A phenylalanine on one of the target's helices was the landmark of this site. Around it lay leucines and a valine, with a second phenylalanine on a nearby strand and polar side chains among them. The target was an RRM domain-containing protein from Amniota, and the binder was a nanobody of 119 residues. All structures and changes in binding described here came from computation, and none was measured.

Target sequence: MASSSGTDVIQVTNVSPSASSEQMRTLFGFLGKIEELRLFPPDDSPLPVSSRVCFVKFHDPDSAVVAQHLTNTVFVDRALIVVPYAEVKQPTRVVVHKTAFES

Starting nanobody: QVQLVESGGGLVQAGGSLRLSCAASGSISGVLMAGWYRQAPGKQRELVATILKNGKTSYADSVKGRFTISRDNAKNTVYLQMNSLKPEDTAVYYCRHAYFSSSSASTYWGQGTQVTVSS

Computed backbone of the complex, before any changes:
Amino acid sequence: MASSSGTDVIQVTNVSPSASSEQMRTLFGFLGKIEELRLFPPDDSPLPVSSRVCFVKFHDPDSAVVAQHLTNTVFVDRALIVVPYAEVKQPTRVVVHKTAFES
Amino acid sequence: QVQLVESGGGLVQAGGSLRLSCAASGSISGVLMAGWYRQAPGKQRELVATILKNGKTSYADSVKGRFTISRDNAKNTVYLQMNSLKPEDTAVYYCRHAYFSSSSASTYWGQGTQVTVSS
């Protein structure tokens, strides 16, 4: 964590089940260099879901702030919800499941 | 279909200014985001500045305070005002628009305009 005033990670929810990780990378890559992006479930999952969740880590935390202005923007078939994501130390989650970007 | 045409590039001495323009034409029903990228010889293309539909802007650290992105919605044109230019700003500058519909996401690139800053 390089900055004490903000996060470089966003959580994007209400993502269309038809949206691919490449489409998400295209959208958010417009706002800054992406260090890591994870879409859940992943592109090759056969799981029938009503929505997906995407986590994006930017190189520059200012990009994460700008990205939040995409909330209520229709992408594919529904409006995105973009919020800051602060990784918190949770011993069970960190130890057992890795962080969102290490799985 | 959207077409983007950049203009305003050229040769300028260090410390000088240029204003790049990116005019969009074709079937435009609302651009979500626009931005400028640059690519110097032998380097990867990098994002320089972005402007969102709601007017929010962002800049690469290397250009903050010197470059200003703006837009004129009536002319479907996005601008990059470049002040205090340095030789390291020499690159081909590309504009990019992002257009999003309910069925797909599309981005469009211009063909590029050369900016050369001499010492």
């Amino acid at each position: 964590m390089a900055s004490s005033s903000g996060t470089d990670v966003i959580q994007v929810t209400n993502v269309s089940p038809s949206a691919s990780s490449e489409q998400m990378r295209t959208l958010f890559g417009f706002l800054g260099k992406i260090e890591e992006l994870r879409l859940f479930p992943p592109d090759d999952s056969p799981l029938p879901v009503s929505s997906r969740v995407c986590f994006v880590k930017f190189h520059d935390p200012d990009s994460a702030v700008v990205a939040q202005h995409l909330t209520n923007t229709v992408f594919v078939d529904r409006a995105l919800i973009v919020v800051p994501y602060a990784e918190v130390k949770q011993p069970t989650r960190v130890v057992v499941h890795k962080t969102a970007f290490e799985s | 279909q959207v077409q983007l045409v950049e203009s305003g590039g050229g040769l300028v001495q260090a410390g000088g200014s240029l204003r790049l323009s990116c005019a969009a034409s074709g079937s435009i029903s609302g651009v979500l985001m626009a931005g400028w990228y640059r690519q110097a010889p032998g380097k990867q293309r990098e994002l320089v500045a972005t402007i969102l539909k709601n007017g929010k802007t962002s800049y690469a650290d290397s250009v903050k305070g010197r470059f200003t992105i703006s837009r004129d919605n009536a002319k479907n044109t996005v601008y990059l005002q470049m002040n205090s230019l340095k030789p390291e700003d020499t690159a081909v500058y590309y504009c990019r628009h992002a257009y999003f519909s309910s069925s797909s996401a599309s981005t469009y690139w211009g063909q590029g305009t050369q900016v050369t800053v001499s010492s």

Numbering runs sequentially along each chain, not by an antibody scheme. At the start, the landmark, the target's Phe30, was met by the binder's Met33 in CDR1, Thr50 in CDR2, and Arg96 and Ala98 in CDR3. Each trial made replacements in the current lead, initially the starting nanobody, and was compared with it.

## Trial 1: M33E+A34M

Model output for M33E+A34M: impaired binding to the target. In CDR1, Met33 had rested against the target's Leu27, Phe30 and Leu31, while Ala34 grazed Phe30. The variant could not be placed reliably. Burying a charged glutamate among those nonpolar side chains was a plausible cost, although the two replacements were not separated.

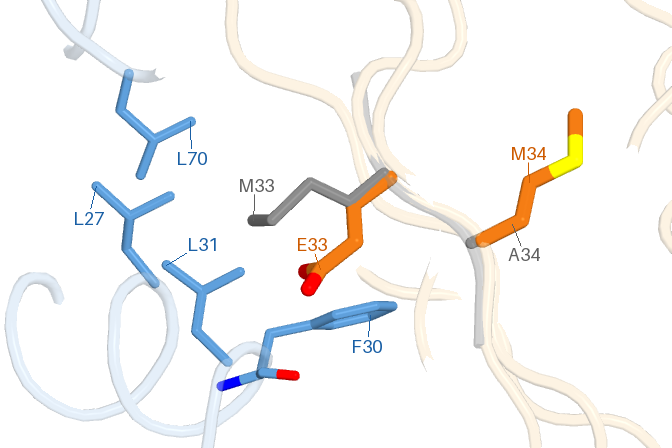
M33E+A34M laid onto the earlier design's pose, with old side chains gray, new ones orange and the target's Leu27, Phe30, Leu31 and Leu70 blue. Here and below, any dashes link polar atoms that lie close in one sampled model; only those that persist from model to model count as bonds in the text.

## Trial 2: L52W+A105W

The binder with L52W+A105W was predicted to underperform the current lead. Leu52 in CDR2 had lightly touched the target's Leu31, Val66 and His69, and Ala105 in CDR3 had just reached its Gln23. No dependable pose emerged, perhaps because one or both tryptophans exceeded the available space.

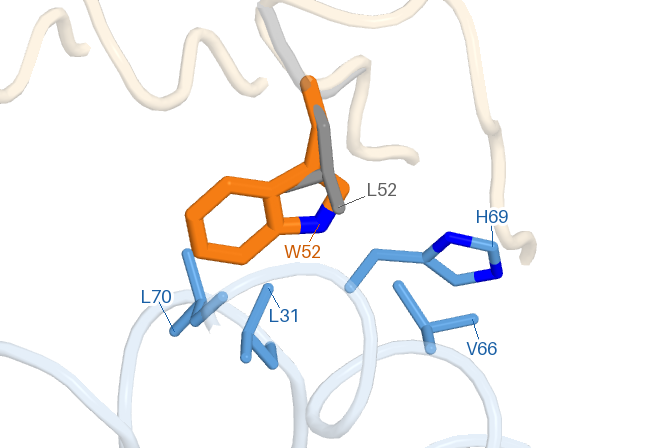
L52W overlaid on the earlier pose, with the target's Leu31, Val66, His69 and Leu70.

## Trial 3: S103N+A105L

Set against the current lead, S103N+A105L was about equal in computed binding. CDR3 position 103 made no lasting contact as serine or asparagine. Leu105 reached beyond the alanine to pack against the target's Gln23, Thr26 and Phe75. The binder's Met33 gained the target's Leu70, while its Phe100 exchanged Leu27 for Val76. Added contact brought no clear benefit, and the lead stayed unchanged.

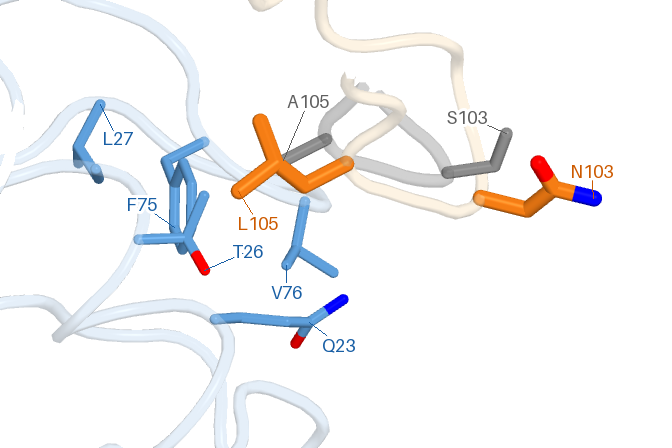
A105L and S103N with the target's Gln23, Thr26, Leu27, Phe75 and Val76.

## Trial 4: R96N+F100I

For R96N+F100I, the model reported impaired binding. In CDR3, Arg96 had lain against the target's Phe30, and Phe100 against its Leu27 and Phe75. The variant's placement was uncertain. Both side chains became shorter, so either replacement could have removed useful packing.

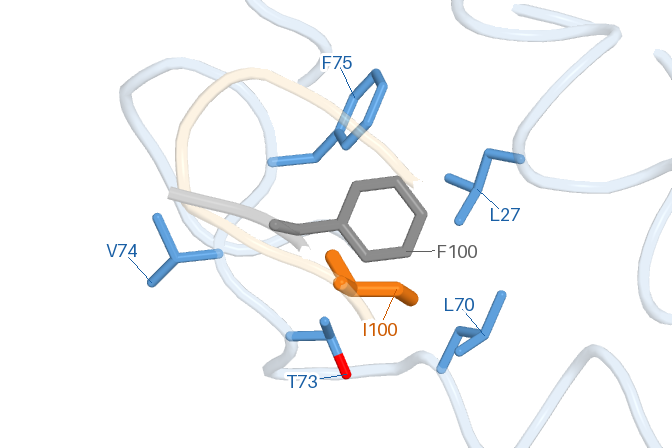
F100I with the target's Leu27, Leu70, Thr73, Val74 and Phe75.

## Trial 5: R96Y+A98I

The R96Y+A98I binder fell behind the current lead in predicted binding. Both original CDR3 residues had pressed against the target's Phe30, and no trustworthy pose was found without them. A rigid ring and a branched side chain may have fitted less well there than a flexible arginine and a small alanine.

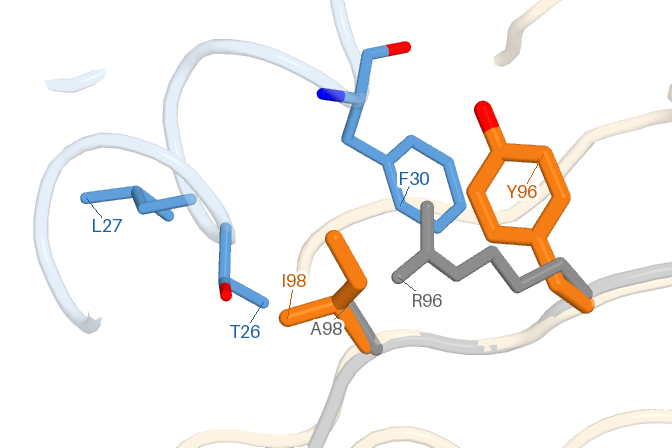
R96Y+A98I superimposed on the earlier pose, with the target's Thr26, Leu27 and Phe30.

## Trial 6: S101Y+T107R

Compared with the current lead, S101Y+T107R showed inferior modelled binding. In CDR3, Ser101 had only brushed the target's Val76, and Thr107 its Thr26. The larger side chains yielded no settled complex, and such faint original contacts did little to explain the loss.

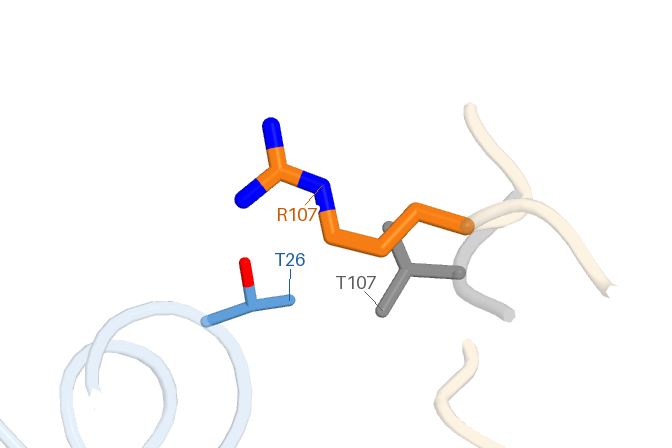
T107R laid onto the earlier pose, beside the target's Thr26.

## Trial 7: L32S+A34P

The prediction for L32S+A34P was weaker binding. Leu32 in CDR1 had packed against the target's Thr73, with Ala34 at the fringe of its Phe30. The variant had no reliable pose. Serine offered less nonpolar surface, and proline, which lacks a backbone amide hydrogen, may have disturbed the local fold.

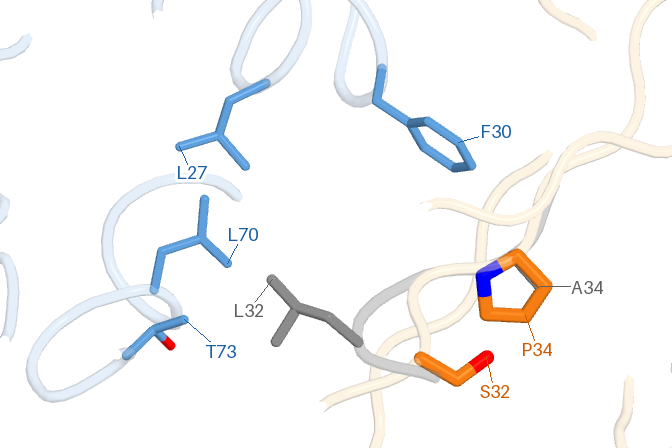
L32S+A34P overlaid on the earlier pose, with the target's Leu27, Phe30, Leu70 and Thr73.

## Trial 8: M33N+A34M+S102R

The binder with M33N+A34M+S102R was expected to bind less well than the current lead. It could not be positioned with confidence. As in trial 1, a polar residue replaced Met33, which had covered the target's Leu27, Phe30 and Leu31. That suggested a need for a nonpolar side chain, but A34M was again present, and Ser102 in CDR3, which had skimmed the target's Val76, also changed.

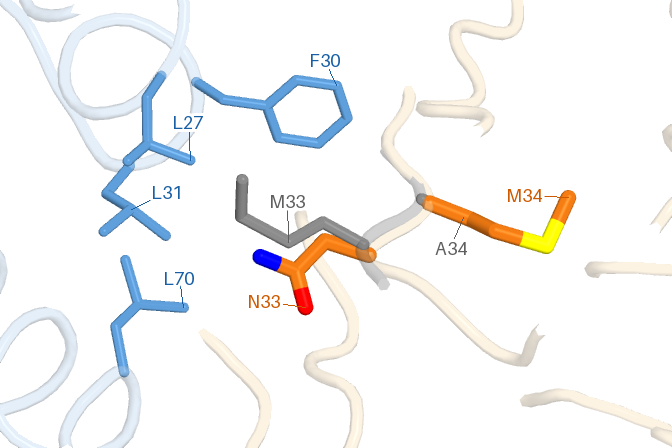
M33N+A34M on the earlier design's pose, with the target's Leu27, Phe30, Leu31 and Leu70.

## Trial 9: A34M+L52F

Set against the current lead, A34M+L52F was superior in predicted binding. Met34, like the alanine, hardly touched the target's Phe30. Phe52, however, packed against its Leu31, Val66, His69 and Leu70, where leucine had made only glancing contact, and the binder's Met33 also reached Leu70. The ring probably filled this hollow well, possibly where tryptophan had been too large, though L52F was not tested alone. Both replacements entered the lead.

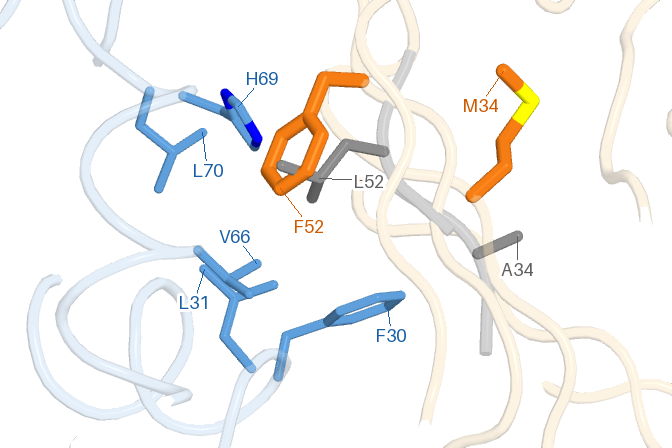
L52F and A34M with the target's Phe30, Leu31, Val66, His69 and Leu70.

## Trial 10: R96F+S102W

Model output for R96F+S102W: greatly impaired binding. Arg96 had packed on the target's Phe30, while Ser102 had scarcely met its Val76. With aromatic residues at both CDR3 positions, the pose was unresolved. Every replacement of Arg96 had accompanied a loss, suggesting a useful role, although none was made alone.

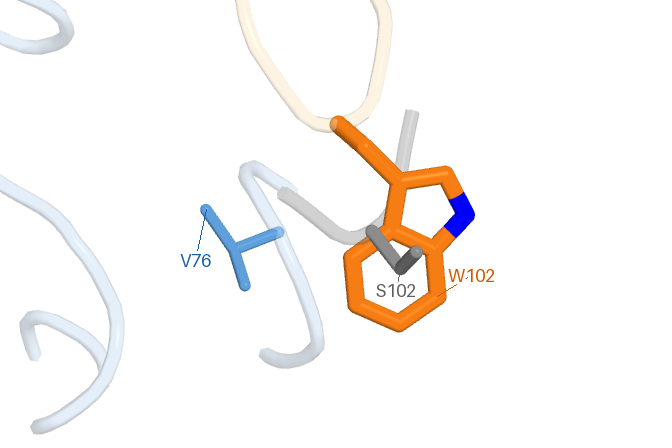
S102W beside the target's Val76.

## Trial 11: L32I+M33L

The L32I+M33L binder was predicted to outbind the current lead. In CDR1, Leu33 kept the methionine's contacts with the target's Leu27, Phe30, Leu31 and Leu70, while position 32 shifted from Thr73 to Phe75. The binder's framework Tyr37 now met the target's Phe30, and its Ser101 and Ser104 formed backbone hydrogen bonds to the target's Gln23. Reshaping the nonpolar pair may have seated the whole binder better. Both replacements were kept.

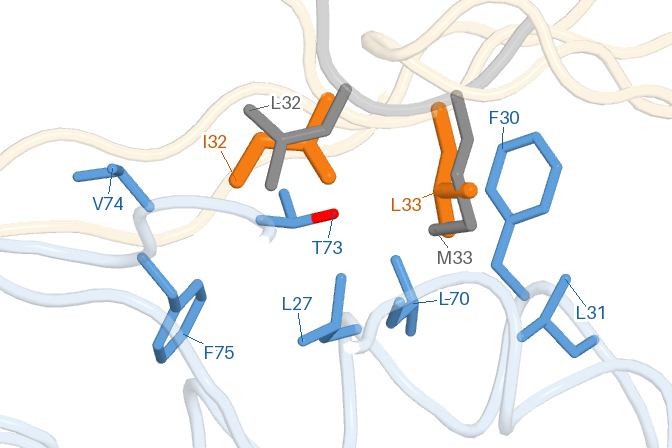
M33L and L32I with the target's Leu27, Phe30, Leu31, Leu70, Thr73 and Phe75.

## Trial 12: F100V

Against the current lead, the computed binding of F100V was inferior. Phe100 in CDR3 had spanned the target's Gln23, Thr26, Leu27 and Phe75, whereas valine retained only Phe75. The binder's Ile32 picked up Leu27, but its Ser101 lost the hydrogen bond to Gln23. In this lead, the ring's reach appeared to help.

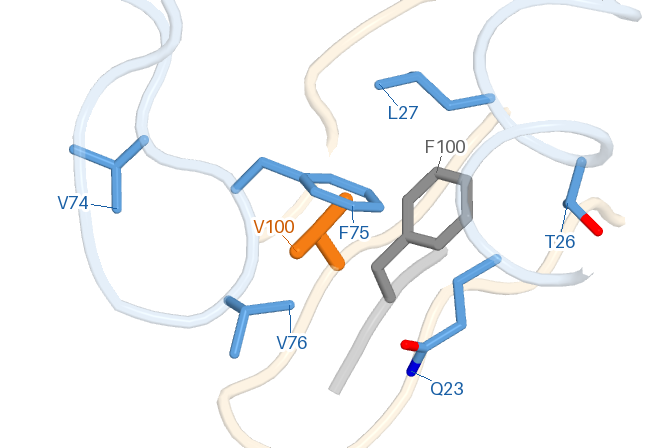
F100V with the target's Gln23, Thr26, Leu27 and Phe75.

## Trial 13: F100L

For F100L, the model gave sharply impaired binding. Leucine held the target's Leu27 and Phe75 but gave up Gln23 and Thr26. The binder's Ile32 lost Phe75, its Leu33 lost Leu27, and its Ser104 lost the bond to Gln23. Leucine fared worse than the smaller valine, so the loosening of CDR1 may have mattered more than side-chain size.

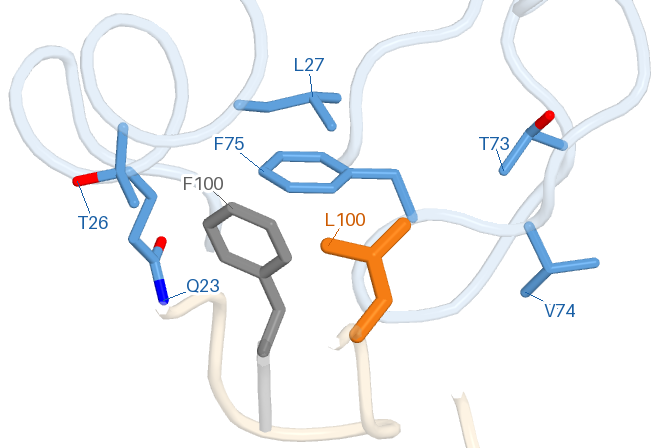
F100L with the target's Gln23, Thr26, Leu27 and Phe75.

## Trial 14: G35R+S58N

The binder with G35R+S58N fell far short of the current lead in predicted binding. Gly35 in CDR1 had sat just within reach of the target's Phe30, and Ser58 in CDR2 against its Val66. No convincing pose remained. A long, charged arginine may have found no room at the glycine's position, though the asparagine could also have contributed.

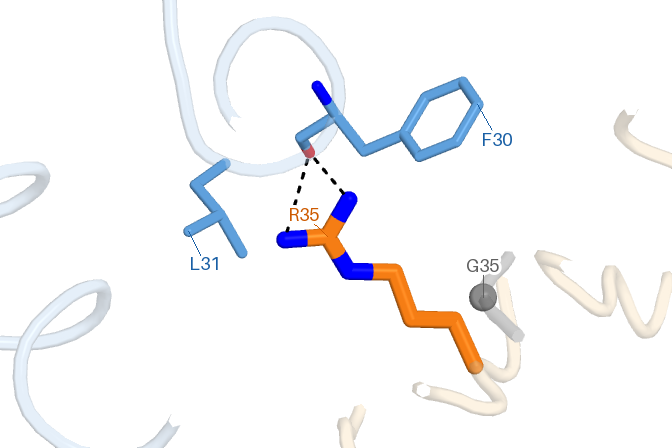
G35R with the target's Phe30 and Leu31.

## Trial 15: F100L+A105I

Compared with the current lead, F100L+A105I was inferior in modelled binding. Leu100 kept only the target's Phe75, while Ile105 added Leu27 and Phe75 to the alanine's contacts with Gln23 and Thr26. A backbone bond to Gln23 was lost at the binder's Ser101 and gained at Ser103, and CDR1 loosened as in trial 13. The loss was milder than with F100L alone, so Ile105 may have partly replaced the missing ring.

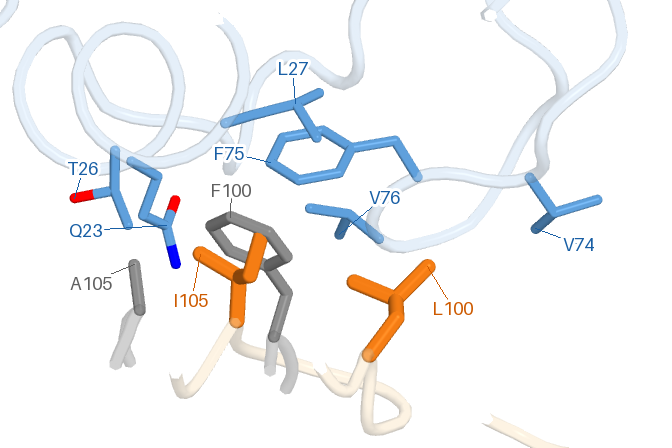
F100L+A105I with the target's Gln23, Thr26, Leu27 and Phe75.

## Trial 16: L33F+S101A+S104N

The prediction for L33F+S101A+S104N was much weaker binding. Leu33 had nestled among the target's Leu27, Phe30, Leu31 and Leu70, and both CDR3 serines had made backbone bonds to its Gln23. The variant's pose was indeterminate. Phenylalanine may have crowded the nonpolar cluster, or the serine replacements may have reshaped the loop.

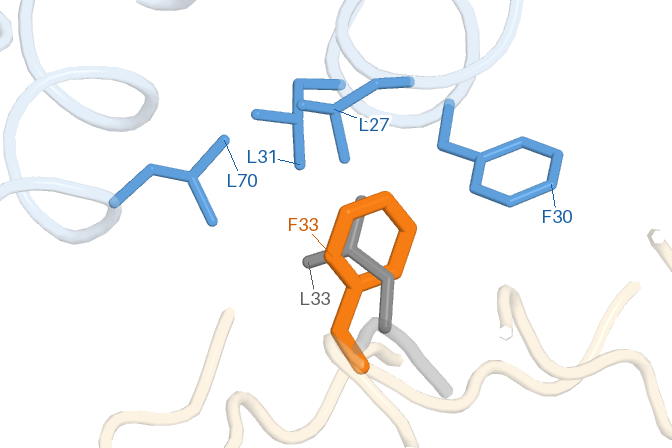
L33F with the target's Leu27, Phe30, Leu31 and Leu70.

## Trial 17: N54L

The N54L binder was predicted to surpass the current lead. Asn54 in CDR2 had hydrogen-bonded to the backbone of the target's His69, whereas leucine packed against its Asn72. An exposed hydrogen bond competes with water and can be worth little, which may explain why packing served better. This single replacement was carried forward.

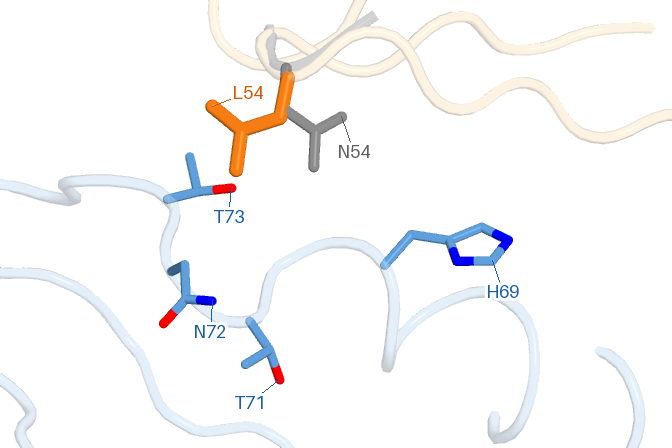
N54L with the target's His69, Thr71, Asn72 and Thr73.

## Trial 18: G30N+V31A+F100V

Set against the current lead, G30N+V31A+F100V showed superior computed binding. The binder's CDR1 positions 30 and 31 made no stable contact before or after. Val100 kept the target's Phe75 but gave up Thr26 and Leu27, and the binder's Ile32 lost Phe75. The contacts did not explain the gain. Since F100V alone had been unfavorable in trial 12, its effect may have depended on the CDR1 changes or on Leu54. All three replacements joined the lead.

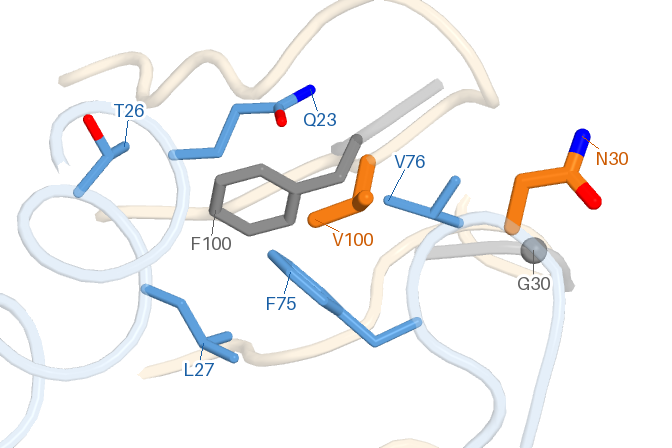
F100V and G30N with the target's Gln23, Thr26, Leu27, Phe75 and Val76.

## Trial 19: L54S+A98H

Model output for L54S+A98H: impaired binding. Ser54 in CDR2 lost the leucine's contact with the target's Asn72. His98 in CDR3 added the target's Thr26 and Leu27 to the alanine's contact with Phe30, but the binder's Ala105 came away from Gln23 and Thr26. Lost packing at position 54 or crowding at 98 could each have been responsible.

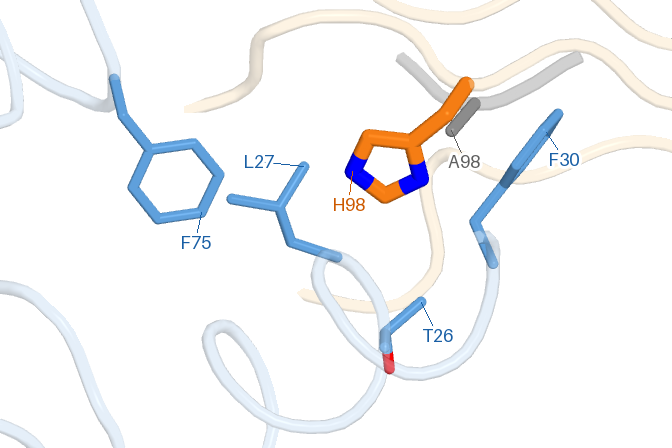
A98H with the target's Thr26, Leu27, Phe30 and Phe75.

## What the target wanted

The best design overall came from trial 18 and carried G30N+V31A+L32I+M33L+A34M+L52F+N54L+F100V. Its predicted binding was far better than that of the starting nanobody, and its interface was modelled with confidence.

Final nanobody: QVQLVESGGGLVQAGGSLRLSCAASGSISNAILMGWYRQAPGKQRELVATIFKLGKTSYADSVKGRFTISRDNAKNTVYLQMNSLKPEDTAVYYCRHAYVSSSSASTYWGQGTQVTVSS

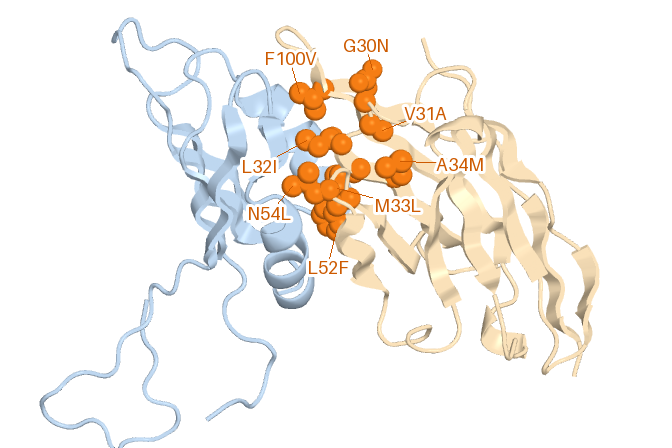
The whole final complex, with the target pale blue, the binder pale orange and side chains that differ from the start as orange spheres.

The predictions favored close nonpolar packing around the target's Leu27, Phe30, Leu31 and Leu70. The binder's Leu33 touched this whole cluster, and its Ile32 ended against Leu27, Leu70 and Thr73. The target's Phe30 was further enclosed by the binder's Arg96, Ala98 and Tyr37, the last also hydrogen-bonding to its backbone.

In CDR2, they favored phenylalanine at 52, against the target's Leu31, Val66, His69 and Leu70, and leucine at 54, against its Asn72. In CDR3, position 100 covered the target's Phe75, but the preferred side chain depended on context: phenylalanine beat valine and leucine in one lead, yet valine served in the final design. Alanine sufficed at 105, beside the target's Gln23 and Thr26.

The predictions disfavored variants with polar or aromatic residues at binder position 33, tryptophan at 52, larger side chains at 35 or 98, or any tested replacement of Arg96, although each of these came with other changes. Overall, they favored nonpolar side chains sized to their space over added bulk.